Editing a minibinder against CheW

The starting design is a 63-residue minibinder modelled against the chemotaxis protein CheW from Sphingorhabdus soli. It lays one strand alongside a target strand, with a short helix and neighbouring strands covering the surface around it. All structures and binding outcomes here are computed, not measured.

Target sequence: MERLYLIAQLAGTRVALRSSDVDSVVIVRNVTPVPQTQPHLVGLFALRSRVMTLIDARVVVGADTAAHGADGDKAIVVKVGGHAYGIIADAVEDACFLDGEELPIRGKLSPGWRAIAEAMIEHAGETVLVVNPERLVNPPLAHAA

Starting binder: MRIIRKERVYRDGEVVYELTLEDGSIVYVTEDQLEAEILFIFDEDGEPVYVIDSNGNVLKSRR

A model of the two together, with the target as the first chain:
Amino acid sequence: MERLYLIAQLAGTRVALRSSDVDSVVIVRNVTPVPQTQPHLVGLFALRSRVMTLIDARVVVGADTAAHGADGDKAIVVKVGGHAYGIIADAVEDACFLDGEELPIRGKLSPGWRAIAEAMIEHAGETVLVVNPERLVNPPLAHAA
Amino acid sequence: MRIIRKERVYRDGEVVYELTLEDGSIVYVTEDQLEAEILFIFDEDGEPVYVIDSNGNVLKSRR
Repeated sequence: MERLYLIAQLAGTRVALRSSDVDSVVIVRNVTPVPQTQPHLVGLFALRSRVMTLIDARVVVGADTAAHGADGDKAIVVKVGGHAYGIIADAVEDACFLDGEELPIRGKLSPGWRAIAEAMIEHAGETVLVVNPERLVNPPLAHAA
Repeated sequence: MRIIRKERVYRDGEVVYELTLEDGSIVYVTEDQLEAEILFIFDEDGEPVYVIDSNGNVLKSRR
């Protein structure tokens, strides 16, 4: 059975997100910083009728220590716990149907990546991580390196 | 496939956009949705039906 995925690059790594987790991809503008937040939170972004919290995946996986400004970046809009969040992406490549199986993760992953990745899937002859946006929004707190 | 017509219309007292696809299908979207770089359209069961990009390209689900 074919399933629809969004292929993106997060923190320099190509990943897949299941379409059931994704609402849209938008360009971020006029981000409002939030001063007393966790390091992976960039700030707030308002679309016409929606306000969403922006997440910096680089911080979540341990590639950076603090979020950076995001104006002009693409954000993958996801819904977690009834709230909208934007995951800042390095690139968004394609939305495509993949007919391969999701496989257990094999090989070495940093603790940050292991915390958010759930599976692997083949895309265009490459194996990519399938990541769970809920874990990006609420990263496992217990010691993500 | 592609969007072949985009028309601003009133529906249930609000402004929306009526998109006509190459296969004759009609999709209604809001102005916010039109601004998305990639937009996922879901059916009433929560399954994706279309993916629409900012260039008017549409990918239809094979359900």

The binder's Glu37 and Ile38 make backbone hydrogen bonds with target Val25, and its Phe40 does so with target Asp23. From the helix, Glu31 forms a salt bridge with target Arg48, while Val51, Leu59 and Ser61 lie against a greasy patch made of target Leu4, Ala95 and Phe97. All edits are to the binder.

The first mutant is Asp32Tyr, and the modelled complex seems more tightly bound. In the helix, aspartate touched target Arg48 and hydrogen-bonded to Ser49. Tyrosine instead lies against target Leu47, Arg48, Arg50 and Met52 and hydrogen-bonds to Asp23, as binder Gln33 now does too. A large ring with a polar tip probably suits this partly greasy surface. The edit is kept.

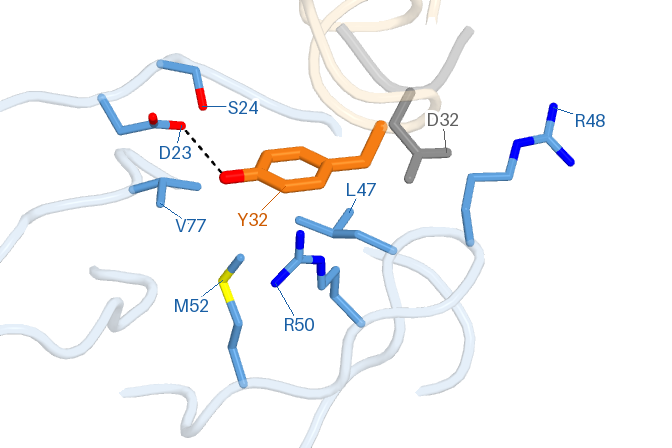
Asp32Tyr near target Asp23, Leu47 and Met52, with the old side chain gray, the new one orange and the target's residues blue. The close-ups each come from a single predicted structure, whose polar contacts are dashed; some don't hold up in repeat predictions, and the text doesn't count them.

With Glu35Leu and Glu37Asp together, predicted affinity is badly compromised. Helix residue Glu35 had a salt bridge with target Arg48, and strand residue Glu37 rested against Val25 and Ile27. The mutant has no reliable docked position, and either the lost charge or the shortened side chain could be responsible.

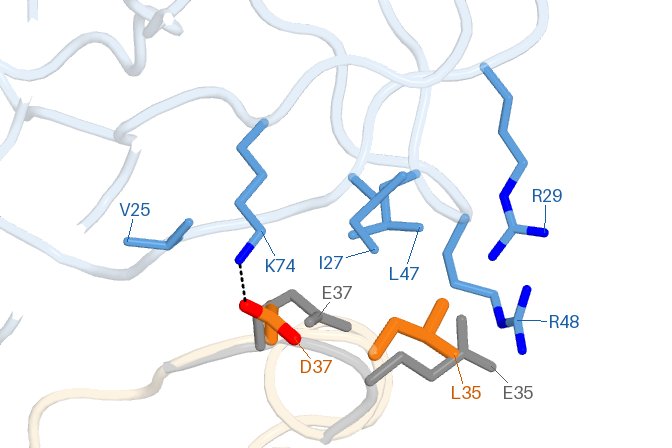
Glu35Leu and Glu37Asp, with target Val25, Ile27, Leu47 and Arg48.

Glu31Pro makes predicted binding weaker. Proline only grazes target Arg48, so the salt bridge is gone. Binder Tyr32 also loses target Met52, and Gln33 loses its bond to Asp23, which suggests the helix has shifted. A new salt bridge from binder Lys60 to target Asp94 does not compensate.

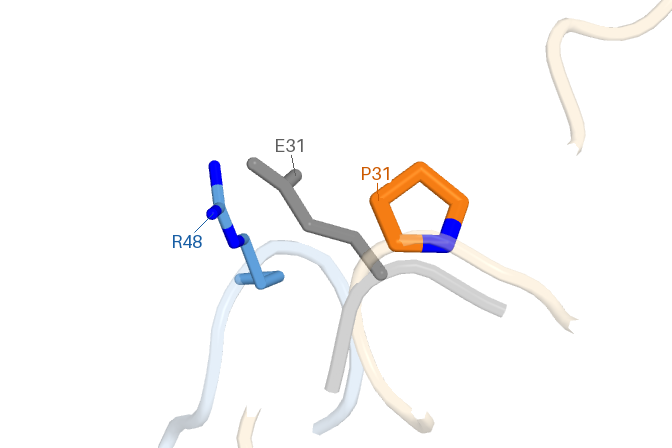
Glu31Pro beside target Arg48.

Next come Leu39Lys and Phe42Ile, and computed binding deteriorates sharply versus the best design so far. On the pairing strand, Leu39 only brushed target Asp23 and Ser24, while Phe42 lay against Ser19 and Ser20. The mutant cannot be placed with confidence, and the two edits' effects cannot be separated.

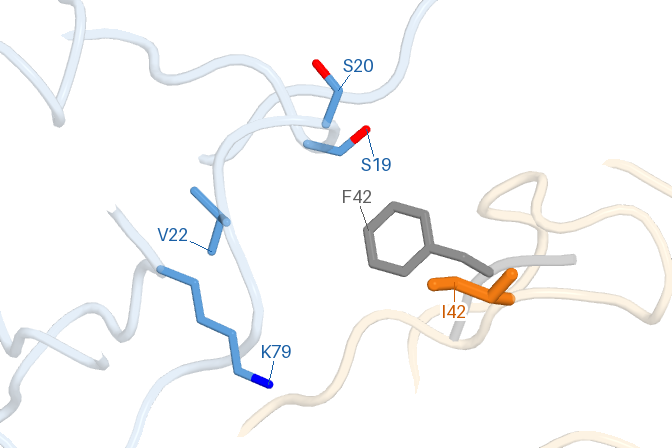
Phe42Ile near target Ser19, Ser20 and Val22.

With Phe40Met, the modelled complex seems more loosely bound. Methionine keeps the backbone bond to target Asp23 and still touches Leu6, Ser19 and Val22, but it gives up Leu4 and Ala95. A broad, rigid ring likely fills this hydrophobic site better than a slim, flexible chain.

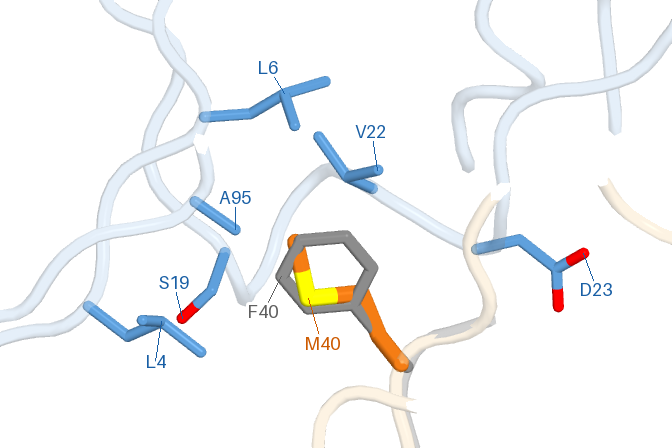
Phe40Met among target Leu4, Leu6, Val22 and Ala95.

For Gln33His with Ile38Val, predicted affinity is reduced. Histidine preserves the helix's hydrogen bond to target Asp23 and also leans against that residue. Valine preserves the strand's backbone bond and contact with Val25. With so little changed, the contacts do not explain the drop.

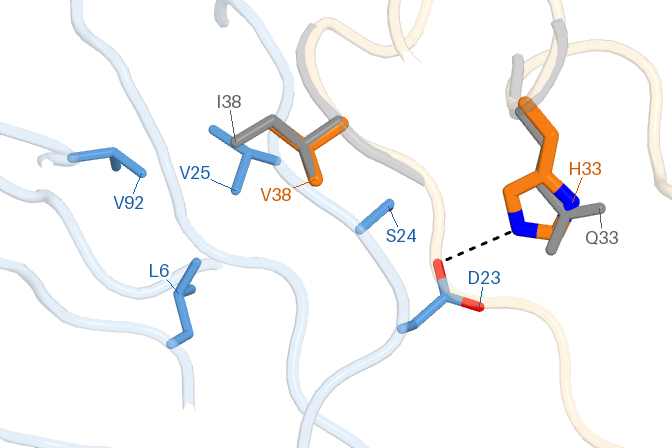
Gln33His and Ile38Val, with target Asp23, Val25 and Val92.

Glu35Lys makes predicted binding much weaker, and no trustworthy arrangement of the complex emerges. The edit puts a positive charge where glutamate paired with target Arg48, so repulsion is plausible. The earlier mutant with leucine here also fared badly, consistent with a need for the acid.

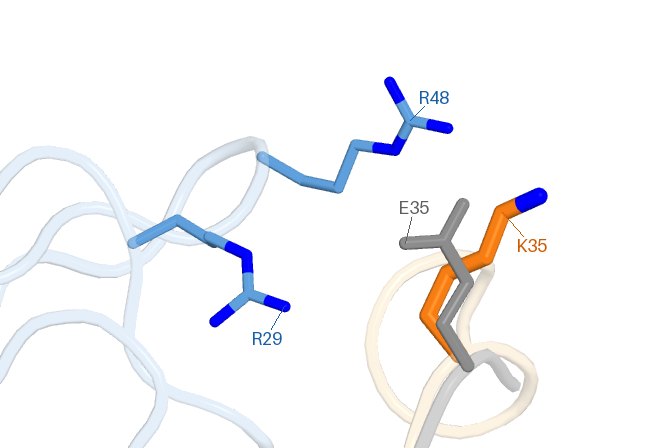
Glu35Lys near target Arg29 and Arg48.

On changing Phe42 to tyrosine (Phe42Tyr), computed binding falls below the best design so far. The ring still touches target Ser19, loses Ser20 and gains hydrogen bonds to the backbone of Ser19 and Val22. Binder Arg62 also picks up target Glu2 and Phe97. These mostly look like gains, leaving the result unexplained.

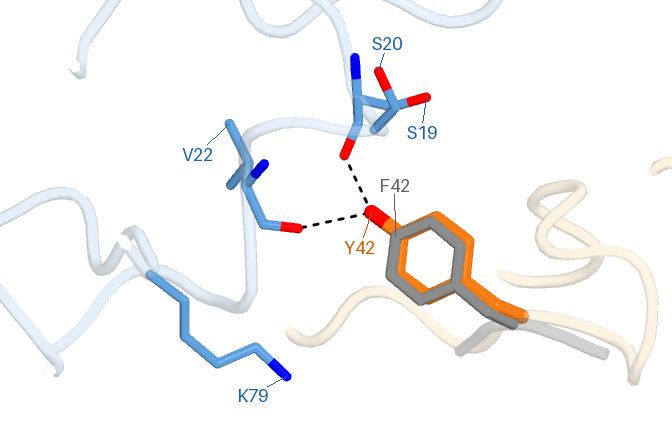
Phe42Tyr near target Ser19, Ser20 and Val22.

With Glu37Asp alone, the modelled complex seems more loosely bound. The backbone bond to target Val25 and the contact with Ile27 survive, but the side chain no longer rests on Val25. Glutamate's extra carbon probably helps cover these greasy residues. The loss is smaller than when Glu35Leu came too, which suggests that edit did its own damage.

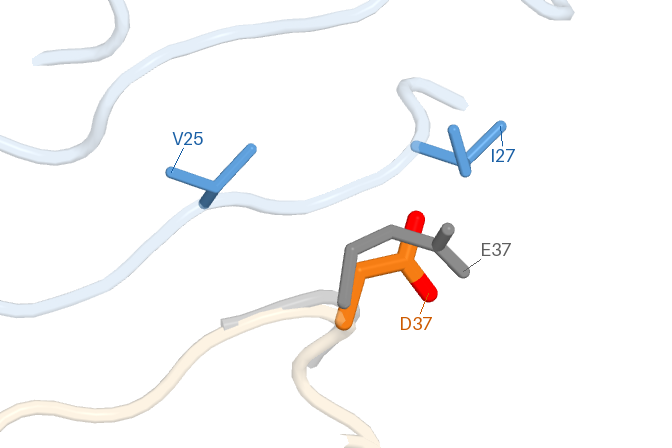
Glu37Asp beside target Val25 and Ile27.

For Ile3Val, predicted affinity is improved. Neither side chain makes steady contact with the target from this loop near the binder's N-terminus, so the contacts offer no explanation. Val3 joins Tyr32 in the best design so far.

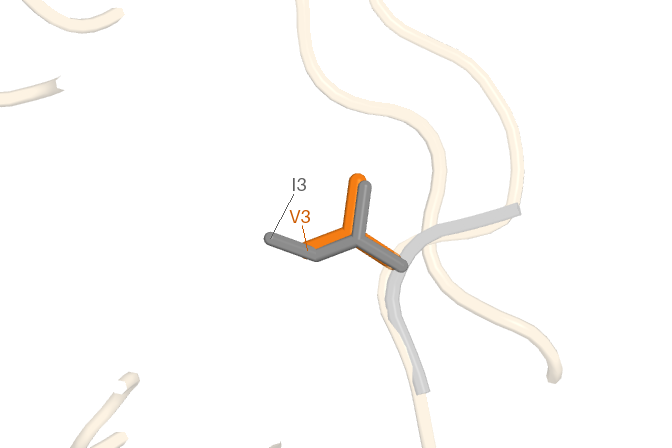
Ile3Val, with no target residue close enough to draw.

Tyr32Asp makes predicted binding weaker. The restored aspartate hydrogen-bonds to target Ser49 and the backbone of Arg48, but loses Asp23, Arg50 and Met52, and binder Gln33 lets go of Asp23 too. This supports the idea that tyrosine's reach matters more than nearby polar bonds.

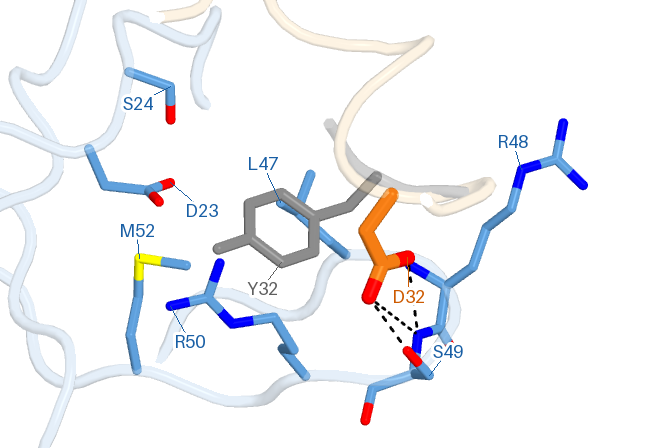
Tyr32Asp among target Asp23, Arg48, Ser49 and Met52.

After Tyr10Glu, computed binding holds about steady versus the best design so far. This position on the binder's first strand has no lasting target contact with either residue. Binder Lys60 stops resting on target Ala95, at little apparent cost. The edit is not kept.

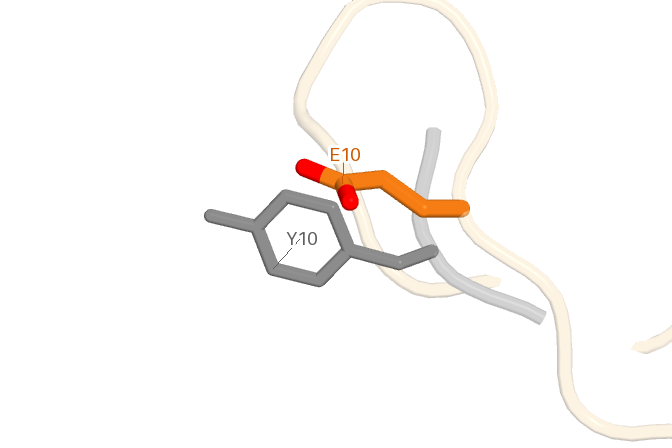
Tyr10Glu, with no target residue close enough to draw.

With Gln33Lys, the modelled complex seems far more loosely bound. The helix's hydrogen bond to target Asp23 becomes a salt bridge, which looks favorable on paper. The contacts do not account for the loss, but they show that pairing opposite charges guarantees nothing.

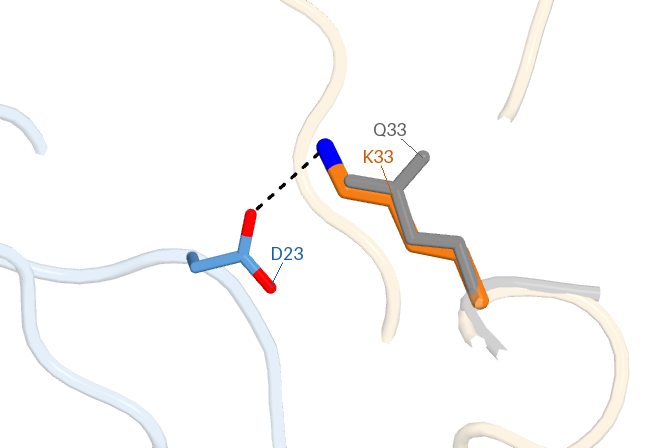
Gln33Lys beside target Asp23.

For Ile38Gly, predicted affinity is severely compromised. Isoleucine lay against target Val25 and bonded to its backbone, whereas the glycine mutant finds no dependable binding position. Glycine removes the hydrophobic side chain and is a poor strand former, so it may loosen the pairing itself.

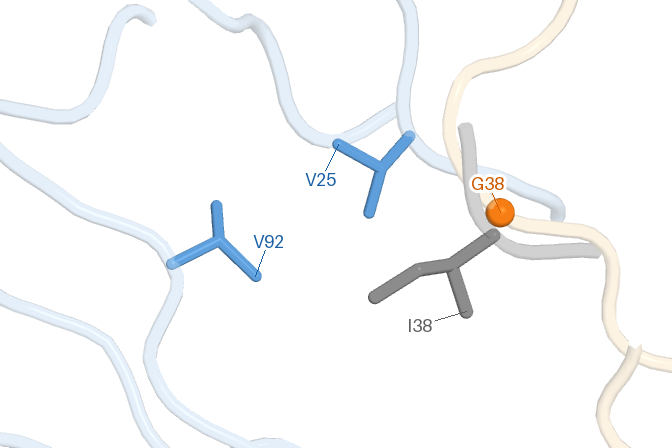
Ile38Gly near target Val25 and Val92.

Phe42Asp with Lys60Phe makes predicted binding much weaker. Aspartate hardly reaches target Ser19, where the ring used to sit. On the binder's last strand, Phe60 keeps target Phe97 but loses lysine's contacts with Ala95 and Cys96, including a hydrogen bond to the Ala95 backbone. Binder Val51 loses Ala95 too. Either edit could be at fault.

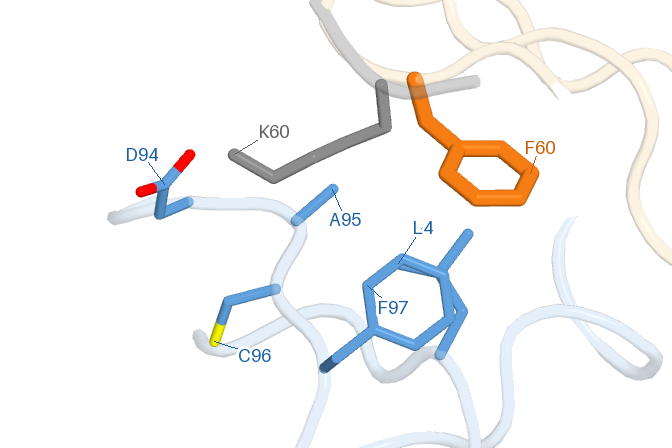
Lys60Phe near target Ala95, Cys96 and Phe97.

With Thr30Asp and Phe42His, computed binding improves over the best design so far. In the loop before the helix, threonine had no steady contact, while aspartate forms a salt bridge with target Arg50. Histidine trades the ring's contact with target Ser19 for hydrogen bonds to the backbone of Ser19 and Val22. Tyrosine made similar bonds and fared worse, so neither those bonds nor either edit alone can take the credit. Both edits are kept.

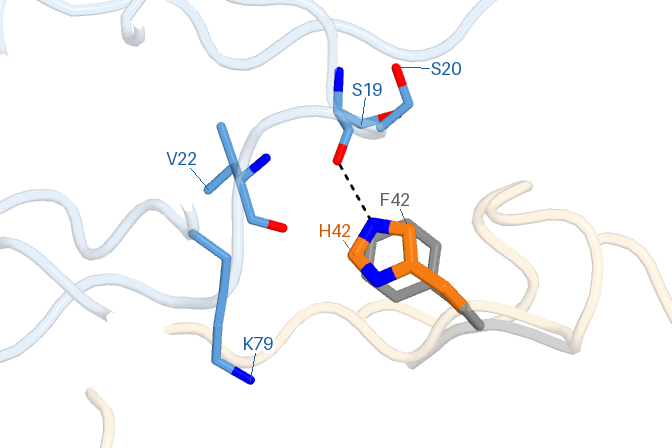
Phe42His near target Ser19, Ser20 and Val22.

With Pro48Ala, the modelled complex seems more tightly bound. In this binder loop, proline touched target Leu4 and Ser19, and alanine touches only Ser19. A lost contact does not explain a gain, though a less constrained loop might settle more comfortably. The edit is kept.

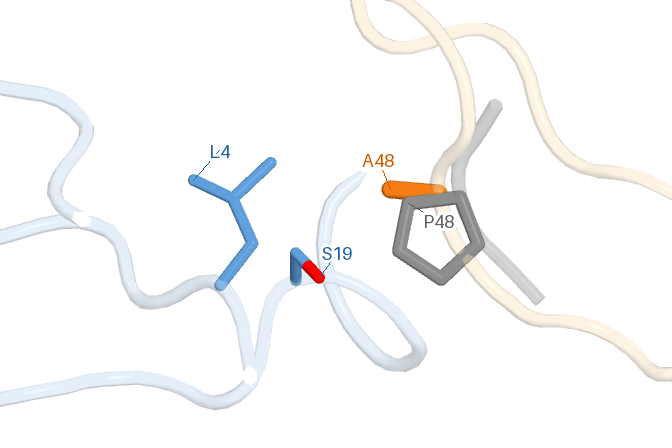
Pro48Ala near target Leu4 and Ser19.

The best design overall carries Ile3Val, Thr30Asp, Asp32Tyr, Phe42His and Pro48Ala. It is predicted to bind far better than the start, with a confidently modelled interface.

Final binder: MRVIRKERVYRDGEVVYELTLEDGSIVYVDEYQLEAEILFIHDEDGEAVYVIDSNGNVLKSRR

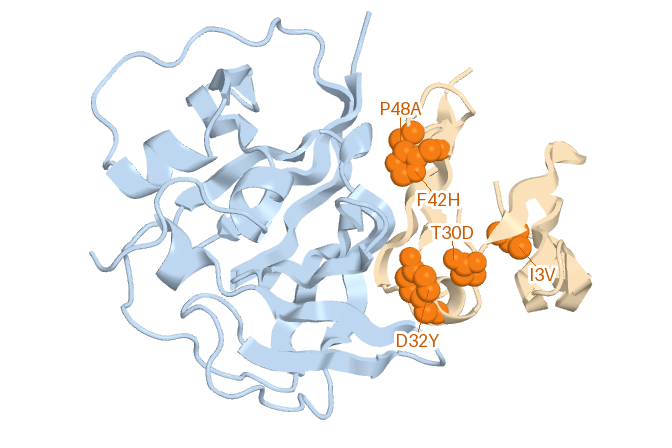
The final complex, with the target pale blue, the binder pale orange and the side chains that differ from the start as orange spheres.

Against this face of CheW, the predictions favor a strand paired with target Asp23 and Val25, with side chains large enough to cover the hydrophobic surface nearby: the binder's Glu37, Ile38 and Phe40. They favor acids facing the target's arginines, with binder Glu31 and Glu35 at Arg48 and, less certainly, Asp30 at Arg50. Binder position 32 does best with a tyrosine spanning target Leu47, Met52 and Asp23, next to a neutral glutamine at 33. Alanine is preferred to proline at 48, and histidine at 42 is supported only in company with Asp30. The changes to avoid are proline at 31, lysine at 33 or 35, tyrosine at 42, and smaller or slimmer side chains at 37, 38 and 40.